# An antibody Fv at the surface of an F-box associated protein

The starting design is an antibody Fv that sits across the strands and neighbouring loops of its target, an F-box associated domain-containing protein from Caenorhabditis remanei. Every structure and binding outcome here is computed rather than measured.

Target sequence: MDSYWFTLESLLACTCTTILLWESDLENKDLDEVLKKFKTGGFPNLELLKIQSRNIKNNRTKILGMNLRELNEMVIQTDDGLKKATIRHRYGRIEMSVNSSE

Starting design: VH: EVQLVESGGGLVQPGGSLRLSCAASGFTLSWSLVNWVRQAPGKGLEWVGQILIDGEDITTHYAESVKGRFTISRDDSKNSLYLQMNSLKTEDTAVYYCARSALGLKKPYYWGQGTTVTVSS VL: DIVMTQTPLSLSVTPGQPASISCKSSQSLDPITGWGDLNWVLQKPGQSPQRLIYEISNRDSGVPDRFSGSGSGTDFTLKISRVEAEDVGVYYCMQDDELPTFGQGTKLEIK

Here is the predicted structure of the unmutated complex.
């Protein structure tokens, strides 16, 4: 069990297998940065990320070029193809489950 | 200062229809989860349905006992929600409450004062 | 649906004495597997329901510190360290990890 309650800077520096953030102030732009870092292999040990934030909303700020509806149930893959993550979103709650690709 | 007010309750015959309102003041419904909960006389609380409002993205869910008969809708111009109840049965007799939480965090959490529906011949 | 089972269904307490109410869920509400959305709601006589506890153990604003929630997995408890006359009413556990469901309620009375 790794962590809860981070700033964006602390989240981006985390090498944890599980990251749980309750009552976060993270915004759509912050989630976009986190997912971009995941795609480049920046979270090599991550298996589960859960974020509860009042500021992650269905607004005009895109996350990987998508709105939250489009992001829901999306599978994203690291650039090297070694890992994939399934994203689920419901009313300000984000869950990212990371698995090895074949 | 933050309030939810239910209205539209009354006496209706079985098979009839009624529309309840849940009016919000002190906040906007734009990023809200609102549940309708009912309480039959002398009984406990029973969840009826919910509306999830995430900007323009709206999702509704209903208890099996009311699915197909009840519909939740939104009127942005009046900052209000409606519970349309069709094909009413005597077992729908209850006080109906709306209860709201903001998206992202399930606080603050507010209950209205309730409106009474009586379904009787 | 997640079934919530409360015990006892009725409780009579001498003022100043503690009270404890148990709630069991038919599946785990833990933050790893769920979101930990276990709530306690009080309905005082003649009043609308009000939430006391959210996310297992967090008191809502204005709730006295004599109320405490605890538990994990499928087993949850509401404790009142010293019951006062104003605490009478019906207490419900409620989960909203998924679509909301309520326990049967526990009626608290003063002896």
């Amino acid at each position: 069990m790794d962590s809860y309650w981070f700033t964006l800077e602390s989240l981006l520096a985390c090498t944890c297998t599980t990251i749980l953030l309750w009552e976060s102030d993270l915004e759509n732009k912050d989630l976009d940065e986190v997912l971009k870092k995941f795609k480049t292999g920046g979270f090599p040990n991550l298996e589960l990320l859960k974020i509860q934030s009042r500021n992650i909303k269905n607004n005009r700020t895109k996350i990987l070029g998508m709105n939250l509806r489009e992001l829901n149930e999306m599978v994203i893959q690291t650039d090297d193809g070694l890992k994939k993550a399934t994203i689920r979103h419901r009313y300000g709650r984000i869950e990212m489950s990371v698995n090895s690709s074949e | 200062e933050v309030q939810l007010v239910e209205s539209g309750g009354g006496l209706v015959q079985p098979g009839g229809s009624l529309r309840l309102s849940c009016a919000a003041s002190g906040f906007t419904l734009s990023w809200s989860l609102v549940n309708w909960v009912r309480q039959a006389p002398g009984k406990g609380l029973e969840w009826v349905g919910q509306i999830l409002i995430d900007g323009e993205d709206i999702t509704t869910h209903y208890a099996e006992s009311v699915k197909g008969r009840f519909t939740i809708s939104r009127d942005d111009s009046k900052n209000s929600l409606y519970l349309q109840m069709n094909s009413l049965k005597t077992e729908d007799t209850a006080v109906y409450y709306c209860a709201r939480s903001a998206l992202g965090l399930k606080k603050p959490y507010y209950w209205g004062q309730g409106t009474t529906v009586t379904v009787s011949s | 649906d997640i079934v919530m089972t409360q015990t006892p269904l009725s409780l009579s307490v001498t003022p100043g004495q503690p009270a404890s109410i148990s709630c069991k869920s038919s599946q785990s509400l833990d933050p790893i597997t769920g979101w930990g959305d276990l709530n306690w709601v009080l309905q005082k006589p003649g009043q609308s329901p009000q939430r006391l506890i959210y996310e297992i153990s967090n008191r809502d604003s204005g709730v006295p510190d004599r109320f405490s929630g605890s538990g994990s997995g499928t087993d949850f408890t509401l404790k009142i360290s010293r019951v006062e006359a104003e605490d009478v009413g019906v207490y419900y556990c409620m989960q909203d990890d998924e679509l909301p469901t309520f326990g049967q309620g526990t009626k608290l009375e003063i002896k």

Numbering runs sequentially along each chain, without an antibody numbering scheme. The heavy chain mostly covers the target's loops: heavy-chain L52 and L103 rest against target Y91, while heavy-chain D54 hydrogen-bonds to target N58. Over by the strands, light-chain W35 lies among target W22, K50, I51, R93 and I94, and light-chain D37 forms a salt bridge with target R93.

Each trial alters the template, meaning the best design so far, and is compared with it.

## The heavy-chain loops around target N58 and Y91

What does heavy-chain G104H do in CDR-H3? Predicted affinity stays about level, and the template is kept. Glycine's backbone hydrogen bond to target Y91 gives way to histidine packing against target R54. Heavy-chain K106 also leaves Y91 while heavy-chain W31 and L33 engage it, so the exchanges may cancel out.

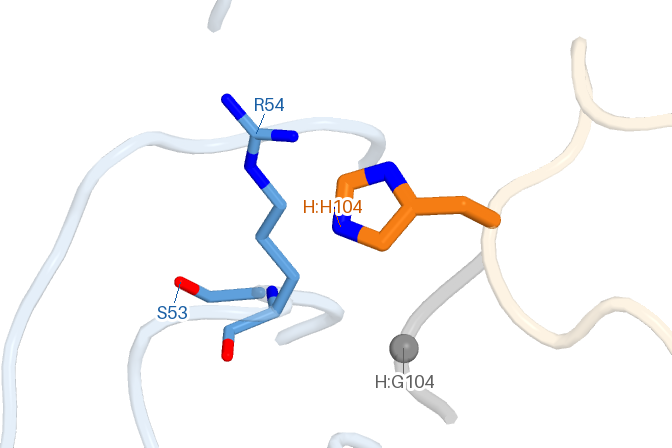
Heavy-chain G104H near target S53 and R54, with the old side chain gray, the new one orange and target residues blue. Here and below, any dashes link polar atoms that lie close in one sampled model; the text follows the consensus of the predictions, so the two can differ.

How does heavy-chain D54T fare in CDR-H2? It brings a large predicted loss. The aspartate packs against target N58 and hydrogen-bonds with it, whereas the threonine variant cannot be placed reliably. A branched, neutral side chain may be unable to reproduce the carboxylate's bond to the target backbone.

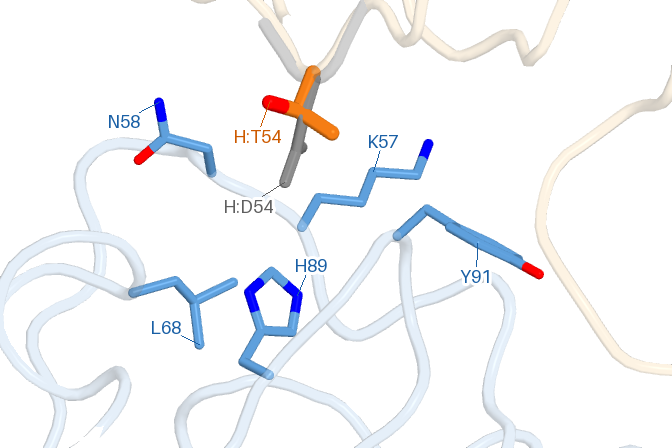
Heavy-chain D54T laid onto the earlier pose, near target K57, N58 and Y91.

What about heavy-chain D54H, together with light-chain E55N in CDR-L2? This variant is less likely to bind, by the model. Its pose is uncertain. The pair removes a negative charge near target E23, but also replaces hydrogen-bond partners of target N58 and Q52. Given the previous trial, losing the aspartate is a plausible cause.

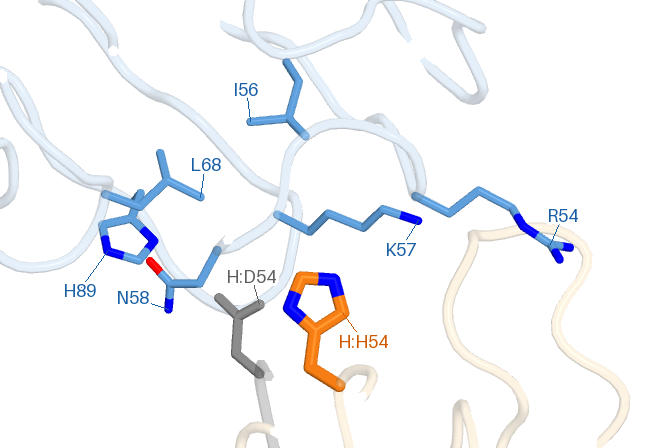
Heavy-chain D54H among target R54, K57, N58 and H89.

What follows from heavy-chain L52P in CDR-H2 and light-chain P31Q in CDR-L1? The modelled interaction gets much weaker, and no dependable pose emerges. In the template, the leucine lies against target Y91 and the proline against target W22. Both changes alter a nonpolar partner of an aromatic ring, and adding or removing proline could reshape either loop.

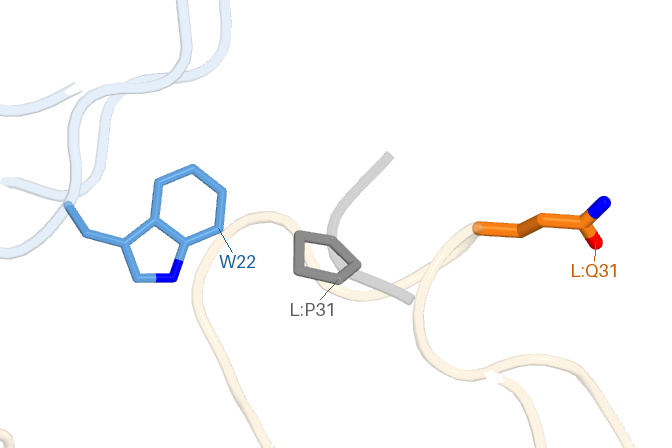
Light-chain P31Q laid onto the earlier pose, beside target W22.

How do heavy-chain W31D in CDR-H1 and G104D in CDR-H3 work together? They give a predicted gain, and both enter the template. Position 31 trades packing against target K57 for a backbone hydrogen bond to target Y91. Position 104 gives up its own backbone bond to Y91 and forms a salt bridge with target R54.

Heavy-chain L33 and S101 also engage Y91, while heavy-chain K106 leaves both that ring and the like-charged target R93. Acidic side chains plausibly suit this basic loop, though neither change can be credited alone.

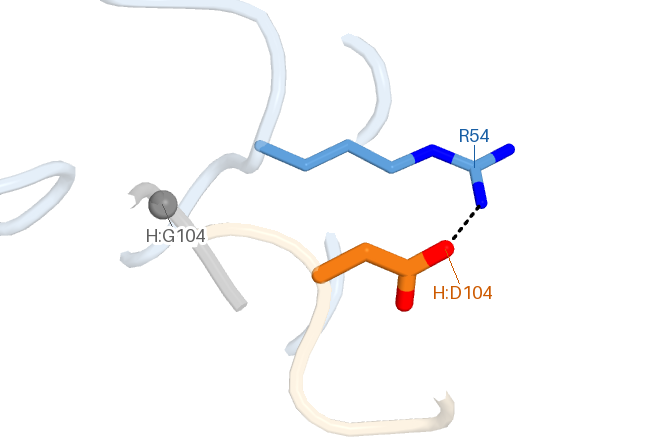
Heavy-chain G104D beside target R54.

## The light-chain loops along the strands

Does light-chain D96M in CDR-L3 make a difference? Predicted affinity is higher, so methionine is carried forward. Old and new residues alike make a backbone hydrogen bond to target R93, and elsewhere heavy-chain D57 loses a salt bridge with target R69. These contacts do not explain the gain.

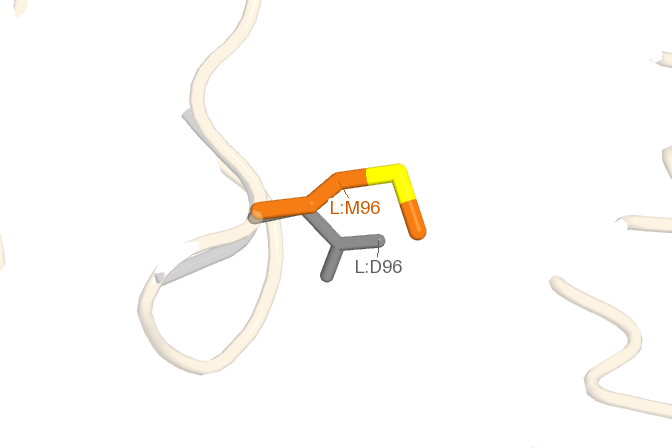
Light-chain D96M, with no target residue close enough to be drawn.

What happens with light-chain G34E in CDR-L1? The predicted effect is strongly negative. Glycine's backbone hydrogen-bonds to target K50, but with glutamate the model finds no convincing arrangement. The loop may need glycine's small size or its freedom to adopt unusual backbone angles.

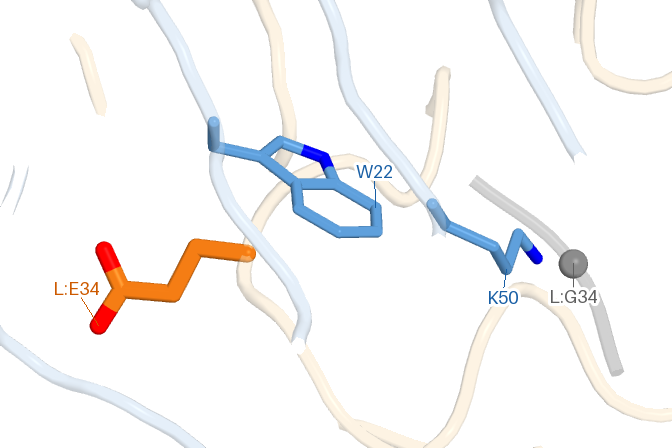
Light-chain G34E laid onto the earlier pose, near target W22 and K50.

## CDR-H3 and the surrounding loops

Where do heavy-chain D57L in CDR-H2 and D104K in CDR-H3 take the design? The modelled interaction gets weaker. Leucine packs against target N58 and R69, where aspartate only grazed N58. Lysine, however, hardly reaches target R54, and heavy-chain S101 and L103 lose backbone bonds to target Y91. Repulsion between lysine and arginine may unsettle the loop, although the leucine could also contribute.

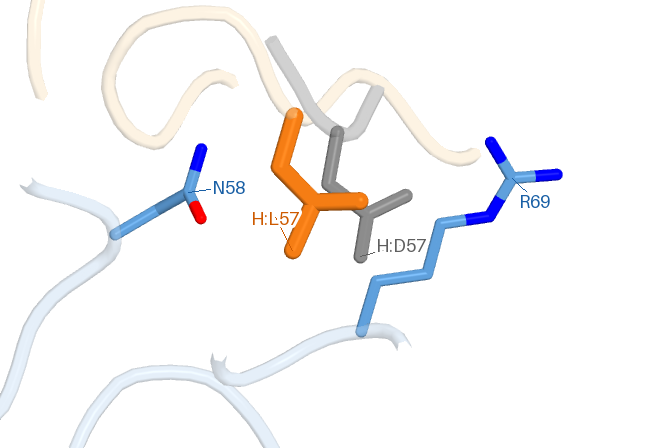
Heavy-chain D57L with target N58 and R69.

And heavy-chain D104G combined with light-chain I32L in CDR-L1? The prediction hardly moves, and the template stays. Leucine, like isoleucine, only skims target T18, L20, L48 and K50. Glycine gives up the packing against target R54, and light-chain W35 loses a backbone bond to target W22. This hints that heavy-chain D104 is dispensable, unless the leucine compensates.

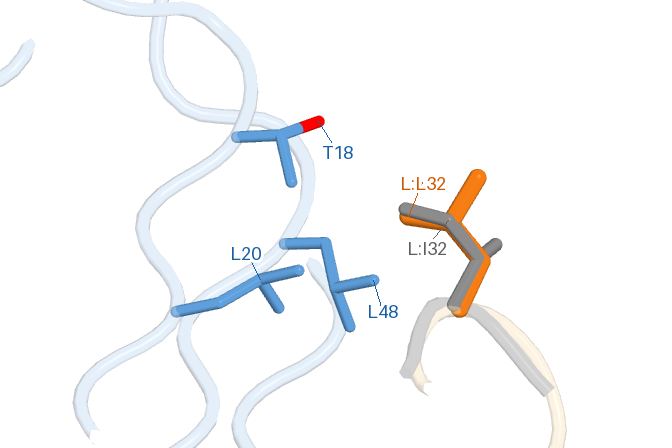
Light-chain I32L near target T18, L20 and L48.

What comes of pairing heavy-chain L52I with light-chain I32W? Predicted affinity is far lower, with no trustworthy pose to inspect. Heavy-chain L52 fits against target R90 and Y91, and isoleucine's different branching might spoil that fit. Alternatively, tryptophan may be too bulky where light-chain I32 brushes the strands.

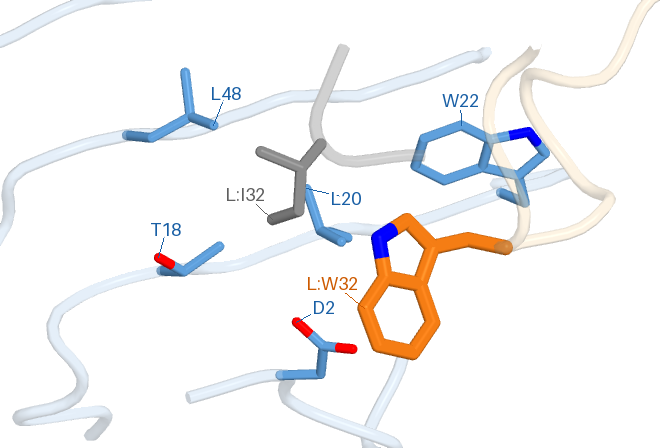
Light-chain I32W laid onto the earlier pose, near target T18, L20, W22 and L48.

Does heavy-chain A102Y in CDR-H3 shift the balance? The predicted effect is roughly neutral, so alanine remains. Both residues make only glancing contact with target Y91, and the added ring apparently finds nothing useful to do.

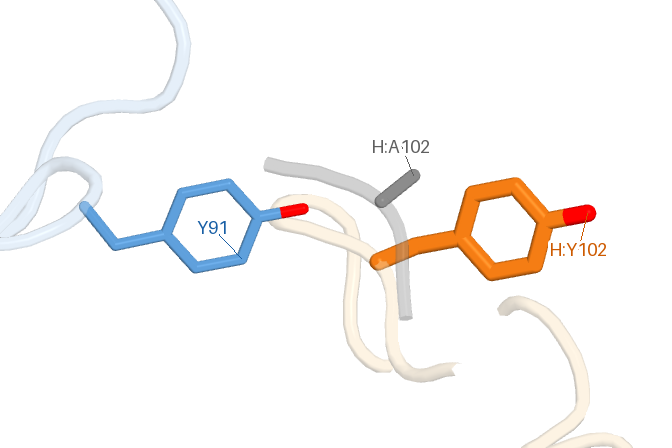
Heavy-chain A102Y beside target Y91.

How does the design respond to heavy-chain L103G with light-chain P31L? The result is a predicted loss. The new light-chain leucine keeps proline's contacts with target W22 and K50 and adds target L20, though light-chain W35 loses its backbone bond to W22. Glycine surrenders packing against target R54, K57 and Y91, along with a backbone bond to Y91. That missing heavy-chain side chain seems the likelier cause.

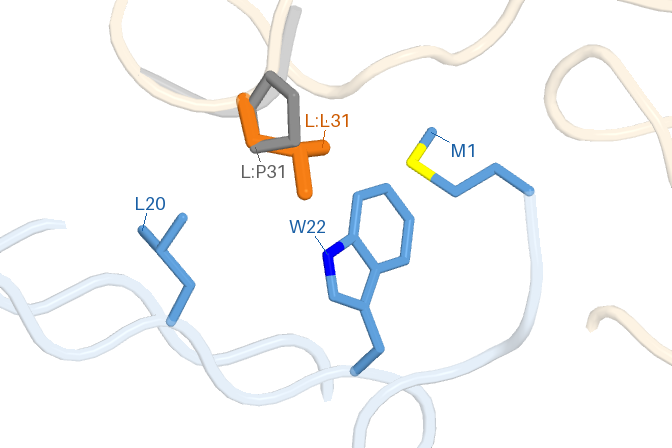
Light-chain P31L with target M1, L20 and W22.

## CDR-H1, CDR-L1 and their neighbours

What is the effect of heavy-chain S32W and light-chain T33Y, in each chain's first CDR? By the model, binding becomes less likely. Serine lightly touches target Y91, while tryptophan finds no stable partner. Tyrosine stays at the fringe of target K50, as threonine did. Heavy-chain L103 also loses its packing against target R54, so the added bulk may disturb neighbours while offering little itself.

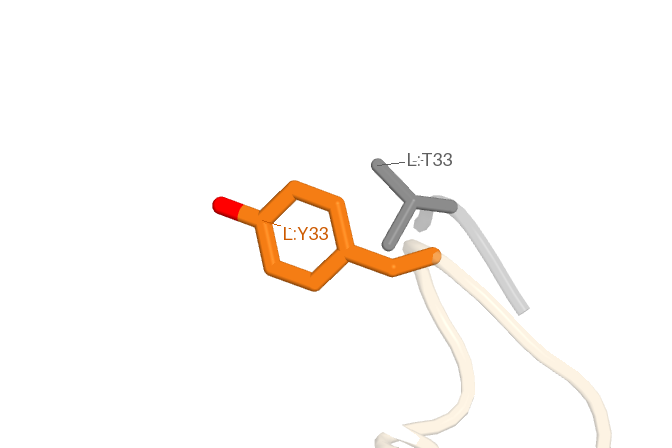
Light-chain T33Y, with no target residue near enough to show.

What if heavy-chain L105I in CDR-H3 accompanies light-chain W35L in CDR-L1? A large predicted loss follows, and the complex cannot be modelled with confidence. Heavy-chain L105 only grazes target Q52, but the tryptophan nestles against target W22, K50 and R93. Its broad ring suits both aromatic and positively charged neighbours, making its removal the more probable cause, though that change is not tested alone.

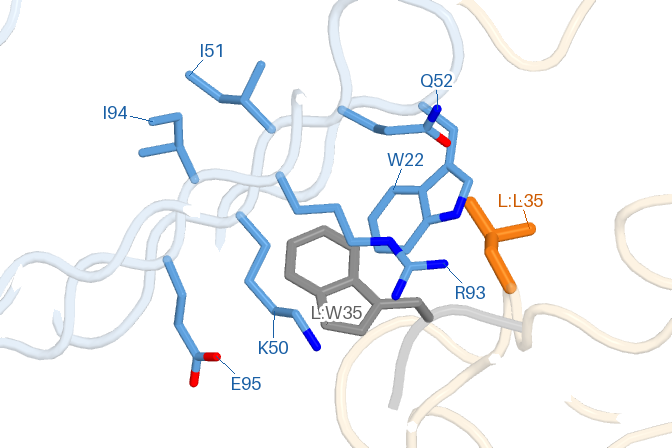
Light-chain W35L laid onto the earlier pose, among target W22, K50, Q52 and R93.

How about heavy-chain L33Y in CDR-H1 with heavy-chain Q50Y in CDR-H2? The predicted effect is negative. Position 33 still packs against target Y91 but loses its backbone bond there, and position 50 loses glutamine's hydrogen bond to target R90. New links from heavy-chain D57 to target R69 and light-chain D97 to R90 apparently fail to compensate.

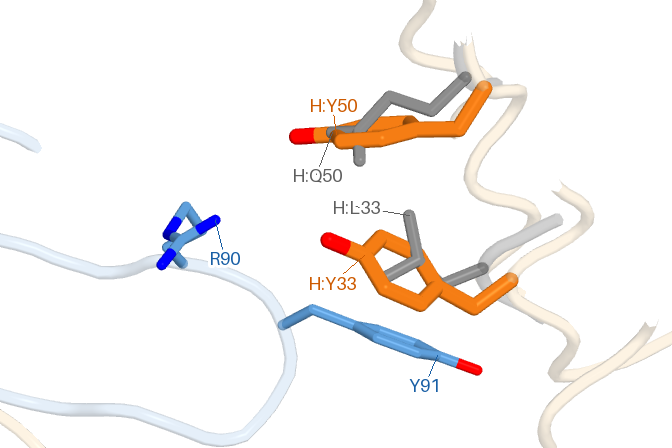
Heavy-chain L33Y and Q50Y with target R90 and Y91.

## CDR-H3 beside target K57 and Y91

What does heavy-chain L103F bring? The modelled interaction gets stronger, and phenylalanine joins the template. It keeps leucine's packing against target K57 and Y91, while dropping the target R54 contact and the backbone bond to Y91. Heavy-chain D54 now also packs against K57, and light-chain W35 against target Q52. A flat ring may fit the lysine and tyrosine better than leucine does.

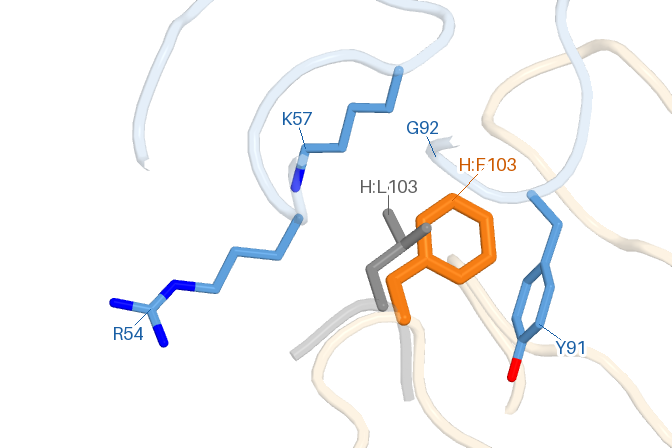
Heavy-chain L103F with target R54, K57, Y91 and G92.

What happens when heavy-chain F103L is paired with light-chain E55N? Predicted affinity is about the same, so the template stands. Leucine regains its contact with target R54 and its backbone bond to target Y91. Asparagine only brushes target W22 and E23, but removes a like charge near E23. That relief may offset the loss of phenylalanine, although E55N is never tested alone.

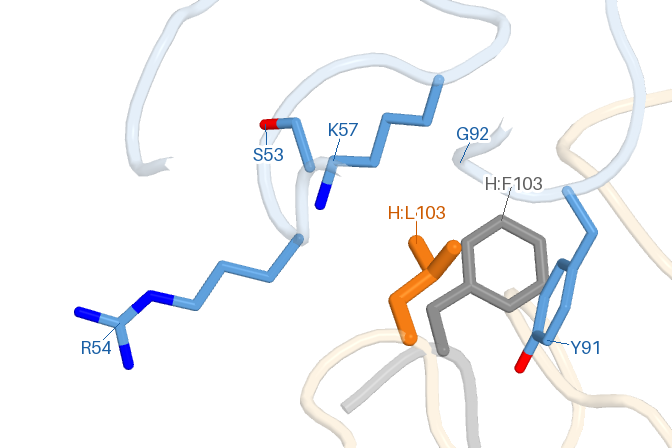
Heavy-chain F103L near target R54, K57 and Y91.

## The whole interface

The best design carries heavy-chain W31D, L103F and G104D with light-chain D96M. By the model, it is far more likely to bind than the start, and its interface is predicted with moderate confidence.

Final design: VH: EVQLVESGGGLVQPGGSLRLSCAASGFTLSDSLVNWVRQAPGKGLEWVGQILIDGEDITTHYAESVKGRFTISRDDSKNSLYLQMNSLKTEDTAVYYCARSAFDLKKPYYWGQGTTVTVSS VL: DIVMTQTPLSLSVTPGQPASISCKSSQSLDPITGWGDLNWVLQKPGQSPQRLIYEISNRDSGVPDRFSGSGSGTDFTLKISRVEAEDVGVYYCMQMDELPTFGQGTKLEIK

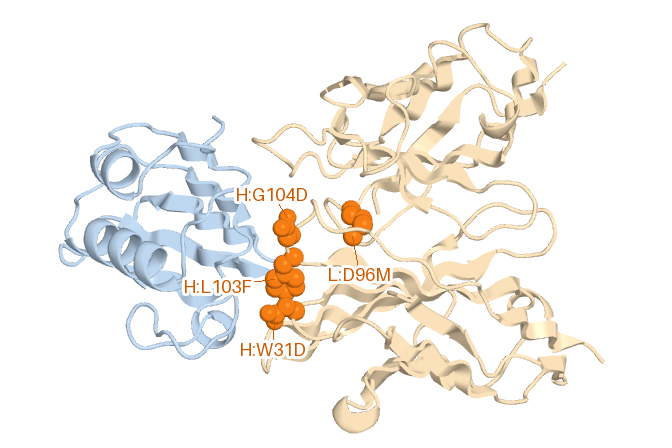
The final complex, with the target pale blue, the binder pale orange and side chains that differ from the start as orange spheres.

The predictions favor nonpolar packing around target Y91, from leucines at heavy-chain 33 and 52 and phenylalanine at 103, with heavy-chain Q50 hydrogen-bonding to target R90 nearby. They also favor aspartate at heavy-chain 54, facing target N58. Heavy-chain D31, D57 and D104 pair with target K57, R69 and R54 respectively, though their individual value is less certain.

On the light chain, the model prefers P31, G34 and W35 around target W22 and K50, with the cleanest evidence for glycine. It also prefers methionine to aspartate at 96, while light-chain D37 retains its salt bridge to target R93.

The predictions argue most directly against replacing heavy-chain D54 or light-chain G34. Paired changes also caution against shrinking light-chain W35, stripping heavy-chain 103 to glycine, placing positive charge beside target R54, or crowding the CDR-H1 and CDR-L1 loops with extra aromatic rings.